The target is the late embryogenesis abundant protein LEA-2 subgroup domain-containing protein from the BOP clade.

Target sequence: MRPAPPSFSVNRLSVRNASAQRHAEVDYDFFLTAVNPNKVTALWYKDGGAARLLHRGTALAKAADVGTPEDGGVDAKDFNVLLRGGGGHATPKAVEKALGGSKKEAVALELAVEFPVQVHVGALAFAAKRLAVACEMRTAGLGKPVHIPSQKCRSSFGK

Starting minibinder sequence: MTEEKLKKAYREFKRAFRVLLDLYFSEDDELDEEEYRELREDLRNMYRHFREQVRKVLEEEES

Structure prediction before any mutation:
């Protein structure tokens, strides 16, 4: 019997243009919820992770050293992952229009996050393993608020 | 009751051991050197932890 990985979902996405200049710098602030389906174990999400955000294979933003709370033992855990983009990177036209306020186009987004996770059984902690999370979503524009009518997340433990 | 505390410790050991096996042997791939080192350390720590639990239960009975 394998330990099942936690289930993830995207609760909210906030998009901010941090510069007065058009799309010079963009912050993508994701709120995620992780649910641990295993009642025997607790998961401790360690520092040192990373995140990437893509649109149809094109990198939009990234984050290094993704921080998570180290509190284990809760069934559901909320995270905030802030990714920074812009700054001279080519922006696909659909994303550019959505950042400018267009809601005509559904924007496909792919969020990939990874972090070290320790599995705990009672007071016993095992060596950290890599957890990979991939969320595919479609948004209606990227204006405030960002609506996410569809999403699908997958997670898996690796080496 | 000392017996119930020992049975609880044994159940926790069985649970932990199954989780350990699942973490390292859930795939068909062979363990590499780092994974093998991690497994040995996890096994050592698990043994030490549950041996200490048993020791504490037996000492409580003496008091």

However plausible they look, all structures and binding effects described here are computed predictions, not measurements.

## Variant 1: Y24E+D32K+F50H

Y24E+D32K+F50H is expected to weaken the complex greatly compared with the starting design, which remains our reference. In that design, binder Tyr24 hydrogen-bonds to target Lys129, binder Phe50 rests against target Leu124, and binder Asp32 has no lasting partner. The variant cannot be placed reliably on the target. Swapping two aromatic contacts for more polar side chains is a plausible cause, though their effects cannot be separated.

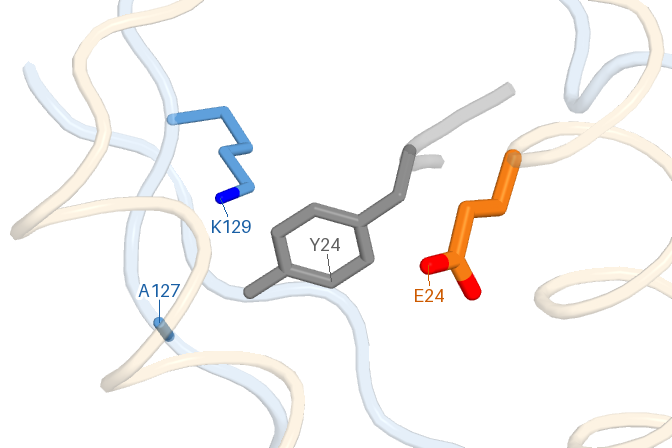
Y24E laid onto the reference pose near target Ala127 and Lys129, with the old side chain gray, the new one orange and target residues blue. These views use one predicted model apiece and draw its polar contacts as dashes; the text follows the consensus of the predictions, so the two can differ.

## Variant 2: R15K+A16Y+S26T

The predicted effect of R15K+A16Y+S26T is unfavorable for binding. Binder Lys15 and Thr26 keep the old contacts with target Val40 and Arg2. Tyr16 touches target Val121, as alanine does, and also reaches Leu124, Phe126 and the backbone of Ala125. However, binder Leu23, Tyr24 and Met46 lose their packing against target Val119, Lys129 and Leu124, respectively. The bulky ring may gain its contacts at the expense of the wider fit.

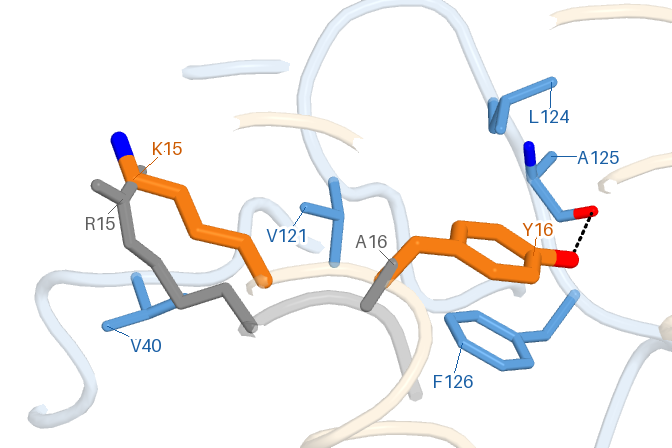
A16Y and R15K beside target Val40, Val121, Leu124, Ala125 and Phe126.

## Variant 3: D22F+E30P+K56R

Introduce D22F+E30P+K56R and you get a predicted improvement in binding. Asp22, on the binder's first helix, lies along target Met1, Arg2 and Pro3 and hydrogen-bonds to the Met1 backbone. Phe22 instead settles against target Pro3, Ala4, Pro5 and Phe157, a nonpolar patch that should suit a ring better than a charge. Binder Leu23 also shifts from target Pro3 to Phe157.

Binder positions 30 and 56 make no steady contact before or after, so Phe22 is the likeliest contributor, although it is not tested alone. All three edits carry forward into the new reference.

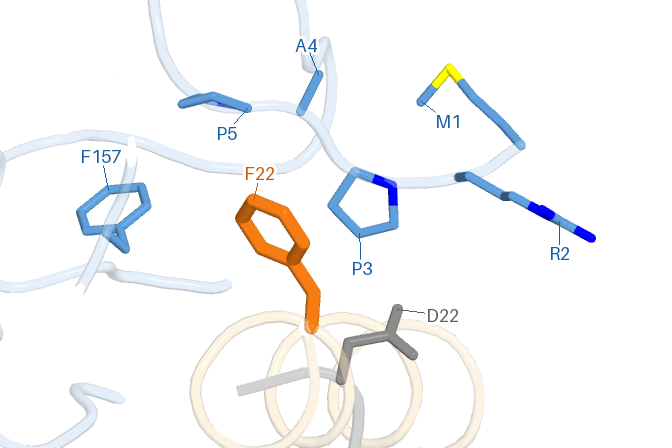
D22F among target Met1, Arg2, Pro3, Ala4, Pro5 and Phe157.

## Variant 4: R18F+V19M+D32Y

R18F+V19M+D32Y makes the binder's predicted grip on the target worse. Binder Met19 keeps valine's contacts with target Thr41, Val121 and Phe126 and adds Pro3 and Val119, while Phe18 and Tyr32 find no stable partner. Elsewhere, binder Phe22 slips off target Ala4 and Pro5, and binder Glu35 leaves target Lys159. Those losses may outweigh methionine's extra reach.

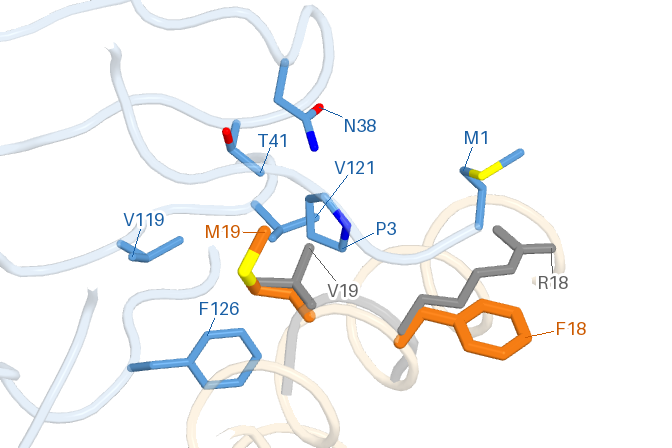
V19M and R18F near target Pro3, Thr41, Val119, Val121 and Phe126.

## Variant 5: A16K+F22Y+L23V

The A16K+F22Y+L23V variant is predicted to be a far weaker binder than the reference. No dependable bound arrangement emerges, so only the old contacts offer clues. Lys16 would bring a charge beside target Val121, Tyr22 would add a hydroxyl to the nonpolar patch, and Val23 would shorten a side chain that spans target Val119, Phe126 and Phe157. Any of these could hurt.

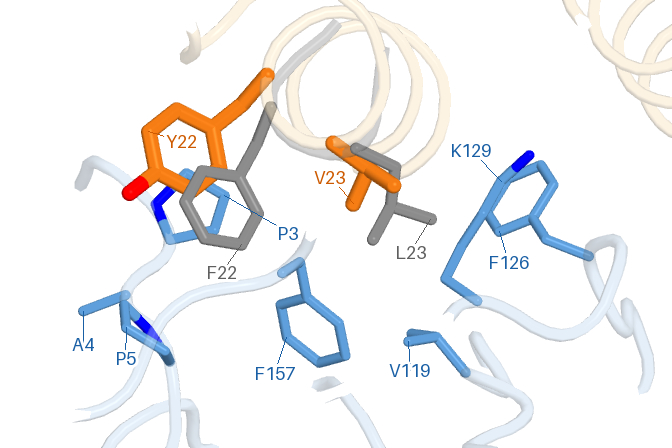
L23V and F22Y laid onto the reference pose near target Pro3, Pro5, Val119, Phe126 and Phe157.

## Variant 6: V19M+F22H+L23Y

V19M+F22H+L23Y is expected to weaken the complex severely. In the reference, these binder positions cover a mostly hydrophobic surface that includes target Val121, Phe126 and Phe157. The variant's placement is uncertain, but histidine is more polar than phenylalanine, and tyrosine may be too large for the space that binder Leu23 fills.

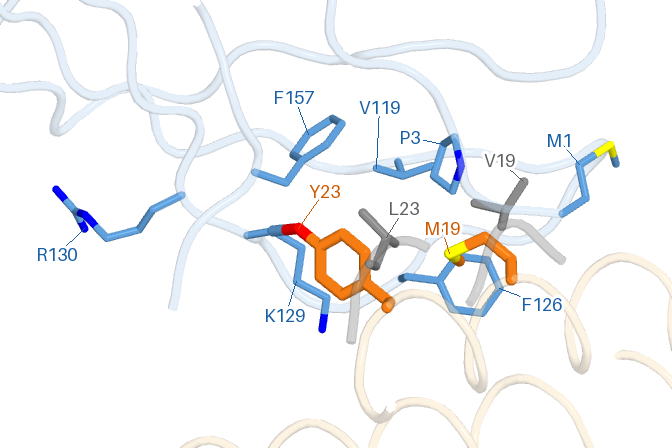
V19M and L23Y beside target Pro3, Val119, Phe126, Lys129 and Phe157.

## Variant 7: L23I+D32E+E38Q

For L23I+D32E+E38Q, the computed effect on binding is unfavorable. Binder Ile23 keeps target Phe126 but trades Val119 and Phe157 for Lys129. Gln38 gives up glutamate's salt bridge to that lysine and only grazes target Ala127, while Glu32 stays unengaged.

Some new contacts form nearby, but binder Phe22 loses target Ala4 and Pro5, and binder Tyr24 loses its hydrogen bond. Isoleucine branches closer to the backbone than leucine, which may be enough to unsettle its neighbors.

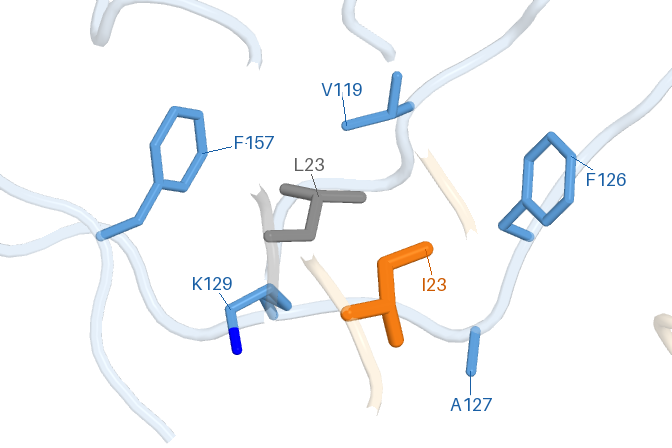
L23I among target Val119, Phe126, Ala127, Lys129 and Phe157.

## Variant 8: L20I+L23A+E27I

Make the edits L20I+L23A+E27I and predicted binding falls steeply. In the reference, binder Leu20 and Leu23 both lean on target Phe126, and Glu27 in the binder's loop just brushes target Phe157. The variant has no trustworthy docked structure. Alanine would remove most of the hydrophobic bulk at position 23, a likely part of the problem.

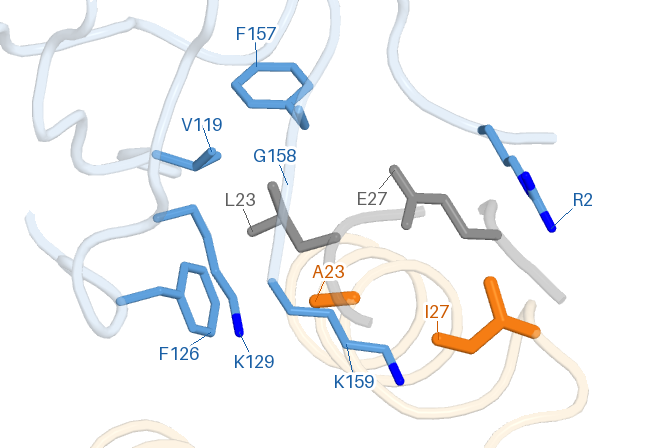
L23A and E27I near target Arg2, Val119, Phe126 and Phe157.

## Variant 9: V19L+L20S+D42Y

With V19L+L20S+D42Y, the design is modelled to bind the target much worse. All three original side chains touch target Phe126, and binder Asp42 also hydrogen-bonds to the backbone of target Ala127. The new contacts cannot be read with confidence. Small, polar Ser20 could leave Phe126 poorly covered, while Tyr42 could crowd it.

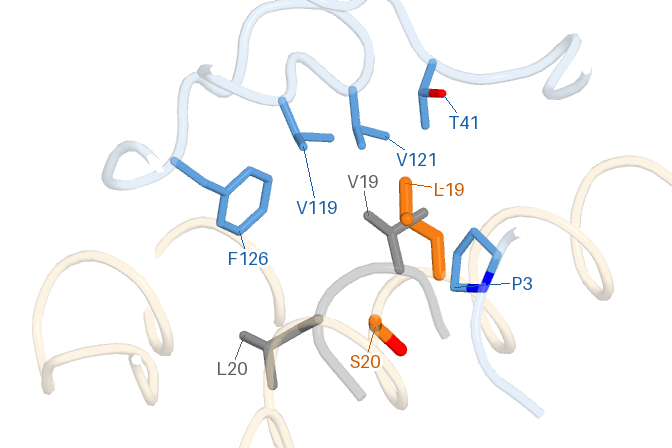
V19L and L20S beside target Pro3, Thr41, Val119, Val121 and Phe126.

## Variant 10: R18E+F22L+E38Q

The R18E+F22L+E38Q variant is about level with the reference in predicted binding. Binder Leu22 covers the same target patch as phenylalanine, and Glu18 sits more fully against target Pro3 than arginine does. Gln38 replaces the salt bridge to target Lys129 with a hydrogen bond, while binder Tyr24 loses its own bond to that lysine. An aliphatic side chain seems adequate at position 22 in this setting, but the edits are not carried forward.

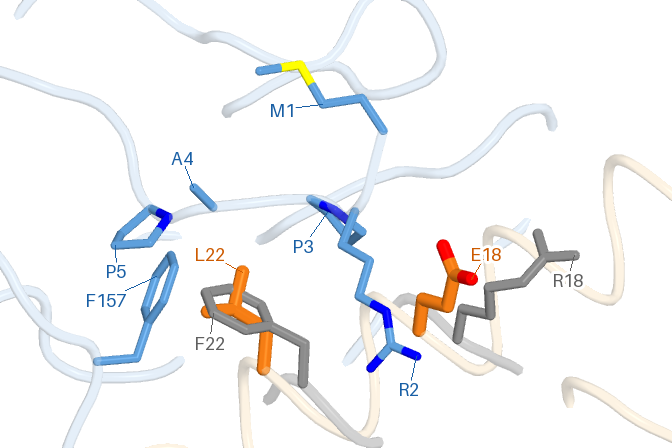
F22L and R18E near target Pro3, Ala4, Pro5 and Phe157.

## Variant 11: F22T+L23E+D32F

F22T+L23E+D32F is expected to leave the complex far weaker. The binder finds no well-defined position on the target. Thr22 would probably cover less of the proline-rich patch, and Glu23 would put a charge where leucine meets target Val119, Phe126 and Phe157. Burying a carboxylate among nonpolar groups is usually costly.

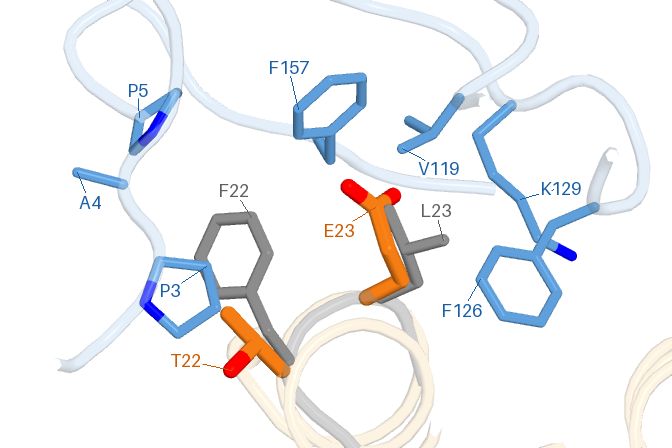
L23E and F22T laid onto the reference pose near target Pro3, Pro5, Val119, Phe126 and Phe157.

## Variant 12: A16K+E35M+E38G

The modelled effect of A16K+E35M+E38G is strongly unfavorable for binding. In the reference, Glu35 and Glu38 on the binder's second helix meet target Lys159 and Lys129, respectively. Removing both acids and adding a lysine beside target Val121 could spoil both charge pairing and packing, though there is no reliable complex to confirm it.

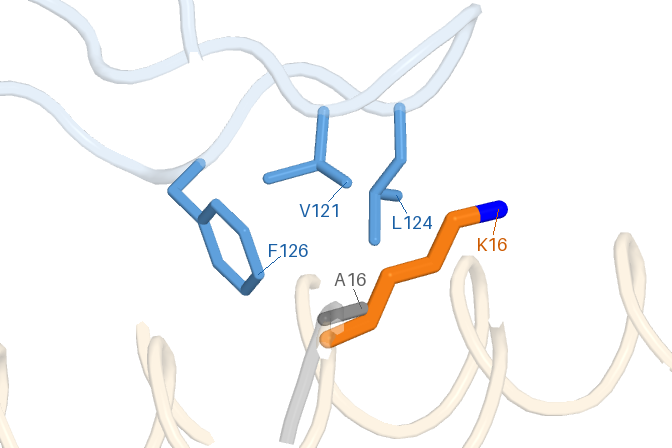
A16K beside target Val121, Leu124 and Phe126.

## Variant 13: V19W+E35D+D42M

Introduce V19W+E35D+D42M and predicted binding improves. Binder Trp19 keeps valine's contacts with target Thr41, Val121 and Phe126, extends to Pro3, Asn38 and Val119, and hydrogen-bonds to Thr41. A broad ring with one hydrogen-bond donor seems well matched to this nonpolar surface with a polar edge. Unlike in variant 4, binder Phe22 holds its contacts.

Binder Asp35 forms salt bridges with target Lys129 and Lys159, where glutamate merely touches Lys159. Met42 gives up the hydrogen bond to target Ala127 and lies against Ala125 and Phe126. Each edit could contribute, and all three carry forward into the new reference.

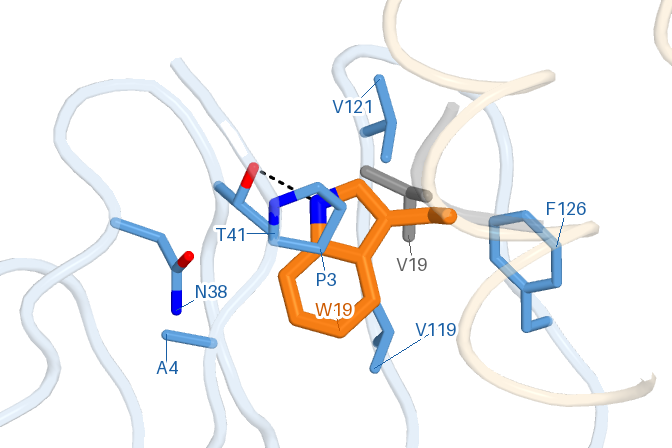
V19W among target Pro3, Asn38, Thr41, Val119, Val121 and Phe126.

## Variant 14: F22Y+D29L+P30D

F22Y+D29L+P30D is predicted to make the design bind far worse. In the reference, binder Phe22 occupies its nonpolar patch, Asp29 only skims target Lys159, and Pro30 has no steady partner. The variant cannot be docked convincingly. Tyr22 also appears in variant 5, which casts suspicion on its hydroxyl, but an altered binder loop could equally be responsible.

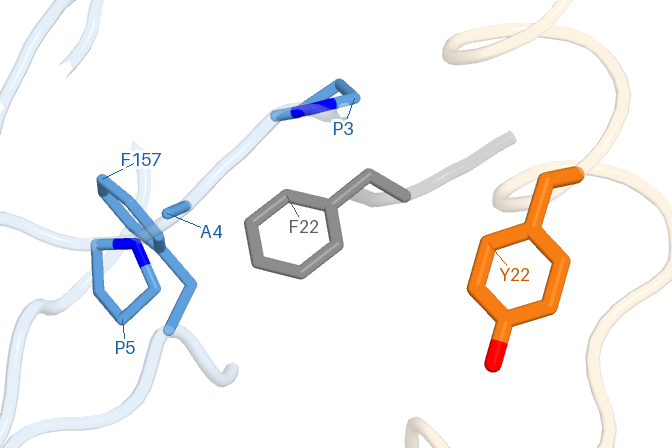
F22Y laid onto the reference pose beside target Pro3, Ala4, Pro5 and Phe157.

## Variant 15: F22L+P30N+D32N

The F22L+P30N+D32N variant is computed to be a weaker binder than the reference. This time binder Leu22 reaches only target Pro3, losing Ala4, Pro5 and Phe157. Binder Asp32 forms a salt bridge with target Lys159 in the current reference, and neutral Asn32 loses it. Position 30 still makes no steady contact, and binder Glu38 leaves target Ala127. The contrast with variant 10 suggests that leucine's fit depends on the surrounding residues.

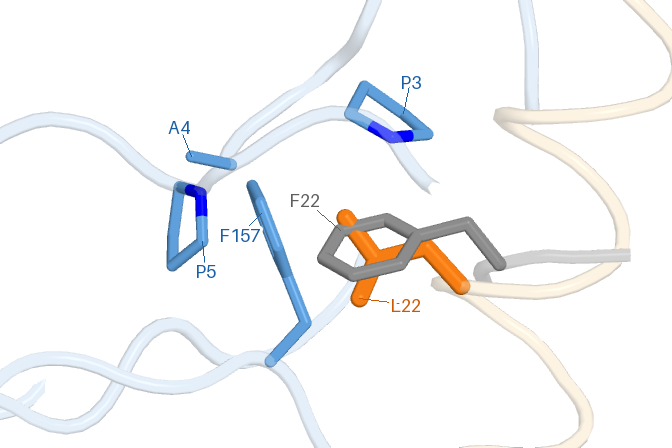
F22L beside target Pro3, Ala4, Pro5 and Phe157.

## Variant 16: W19V+Y24N+D35E

W19V+Y24N+D35E is expected to weaken the complex sharply. The edits remove binder Trp19's broad footprint, lengthen the acid that bridges two target lysines, and take binder Tyr24's ring away from target Lys129. No clear binding mode remains. Val19 and Glu35 both occur in earlier references, so Asn24 is a suspect, though those two reversions may also sit poorly with binder Met42.

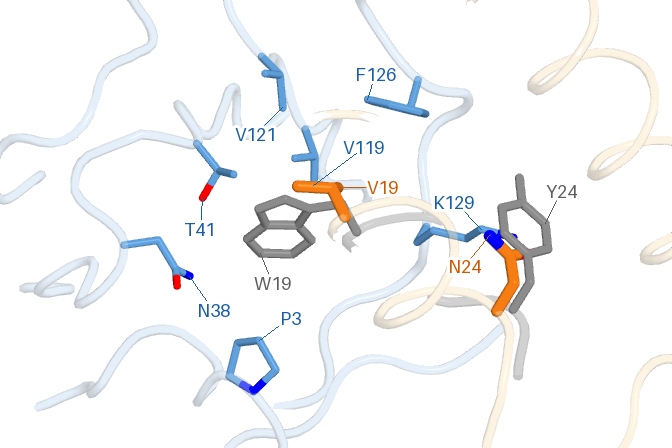
W19V and Y24N near target Asn38, Thr41, Val121, Phe126 and Lys129.

## Variant 17: W19Y+P30R+M42T

The predicted effect of W19Y+P30R+M42T is highly unfavorable for binding. With the variant's position unresolved, explanations are tentative. Tyr19 may not reproduce tryptophan's shape or its hydrogen bond to target Thr41, Thr42 offers less nonpolar surface to target Ala125 and Phe126, and losing Pro30 may loosen the binder's loop. The reference stands.

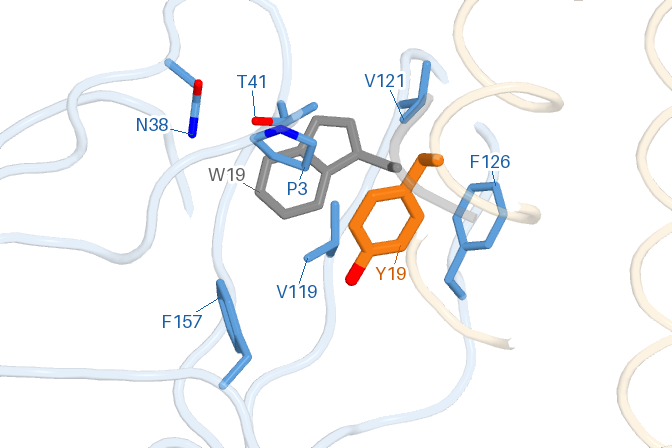
W19Y among target Pro3, Asn38, Thr41, Val119, Val121 and Phe126.

## What the predictions favor

The best design overall is variant 13, which carries V19W+D22F+E30P+E35D+D42M+K56R. It is predicted to bind far better than the starting design, and its interface is modelled with confidence.

Final sequence: MTEEKLKKAYREFKRAFRWLLFLYFSEDDPLDEEDYRELREMLRNMYRHFREQVRRVLEEEES

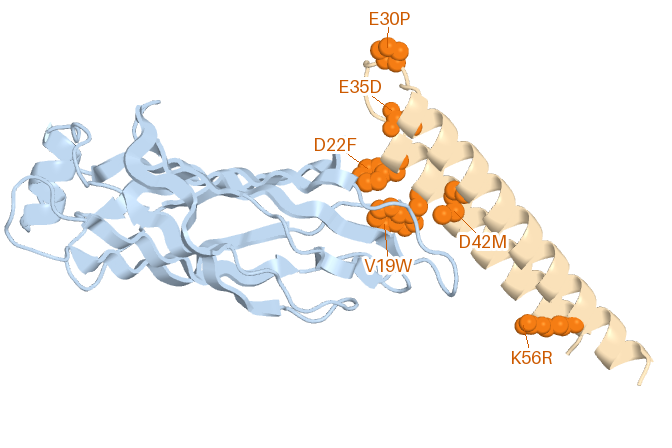
The whole final complex, with the target pale blue, the binder pale orange and side chains that differ from the start shown as orange spheres.

The predictions favor a hydrophobic face on the binder's first helix. Tryptophan at 19 spans target Pro3, Val119, Val121 and Phe126 while hydrogen-bonding to Thr41. Phenylalanine at 22 covers target Pro3, Ala4, Pro5 and Phe157, a job leucine manages in only one of two settings. Leucines at 20 and 23 meet target Phe126, a small alanine at 16 fits against target Val121, and tyrosine at 24 lies along target Lys129.

On the loop and second helix, they favor acids at binder positions 32, 35 and 38 facing target Lys129 and Lys159, although glutamine can be tolerated at 38. Methionines at 42 and 46 supply nonpolar contact with the target loop from Leu124 to Phe126.

Because the edits come in groups, the warnings are inferences. Every variant that replaces binder Ala16, Leu20, Leu23 or Tyr24 is predicted to bind worse, as is every one that swaps Phe22 for tyrosine, histidine or threonine. The predictions argue against putting charge in the hydrophobic face, stripping away the acids near the target's lysines, or adding bulk that costs neighboring side chains their contacts.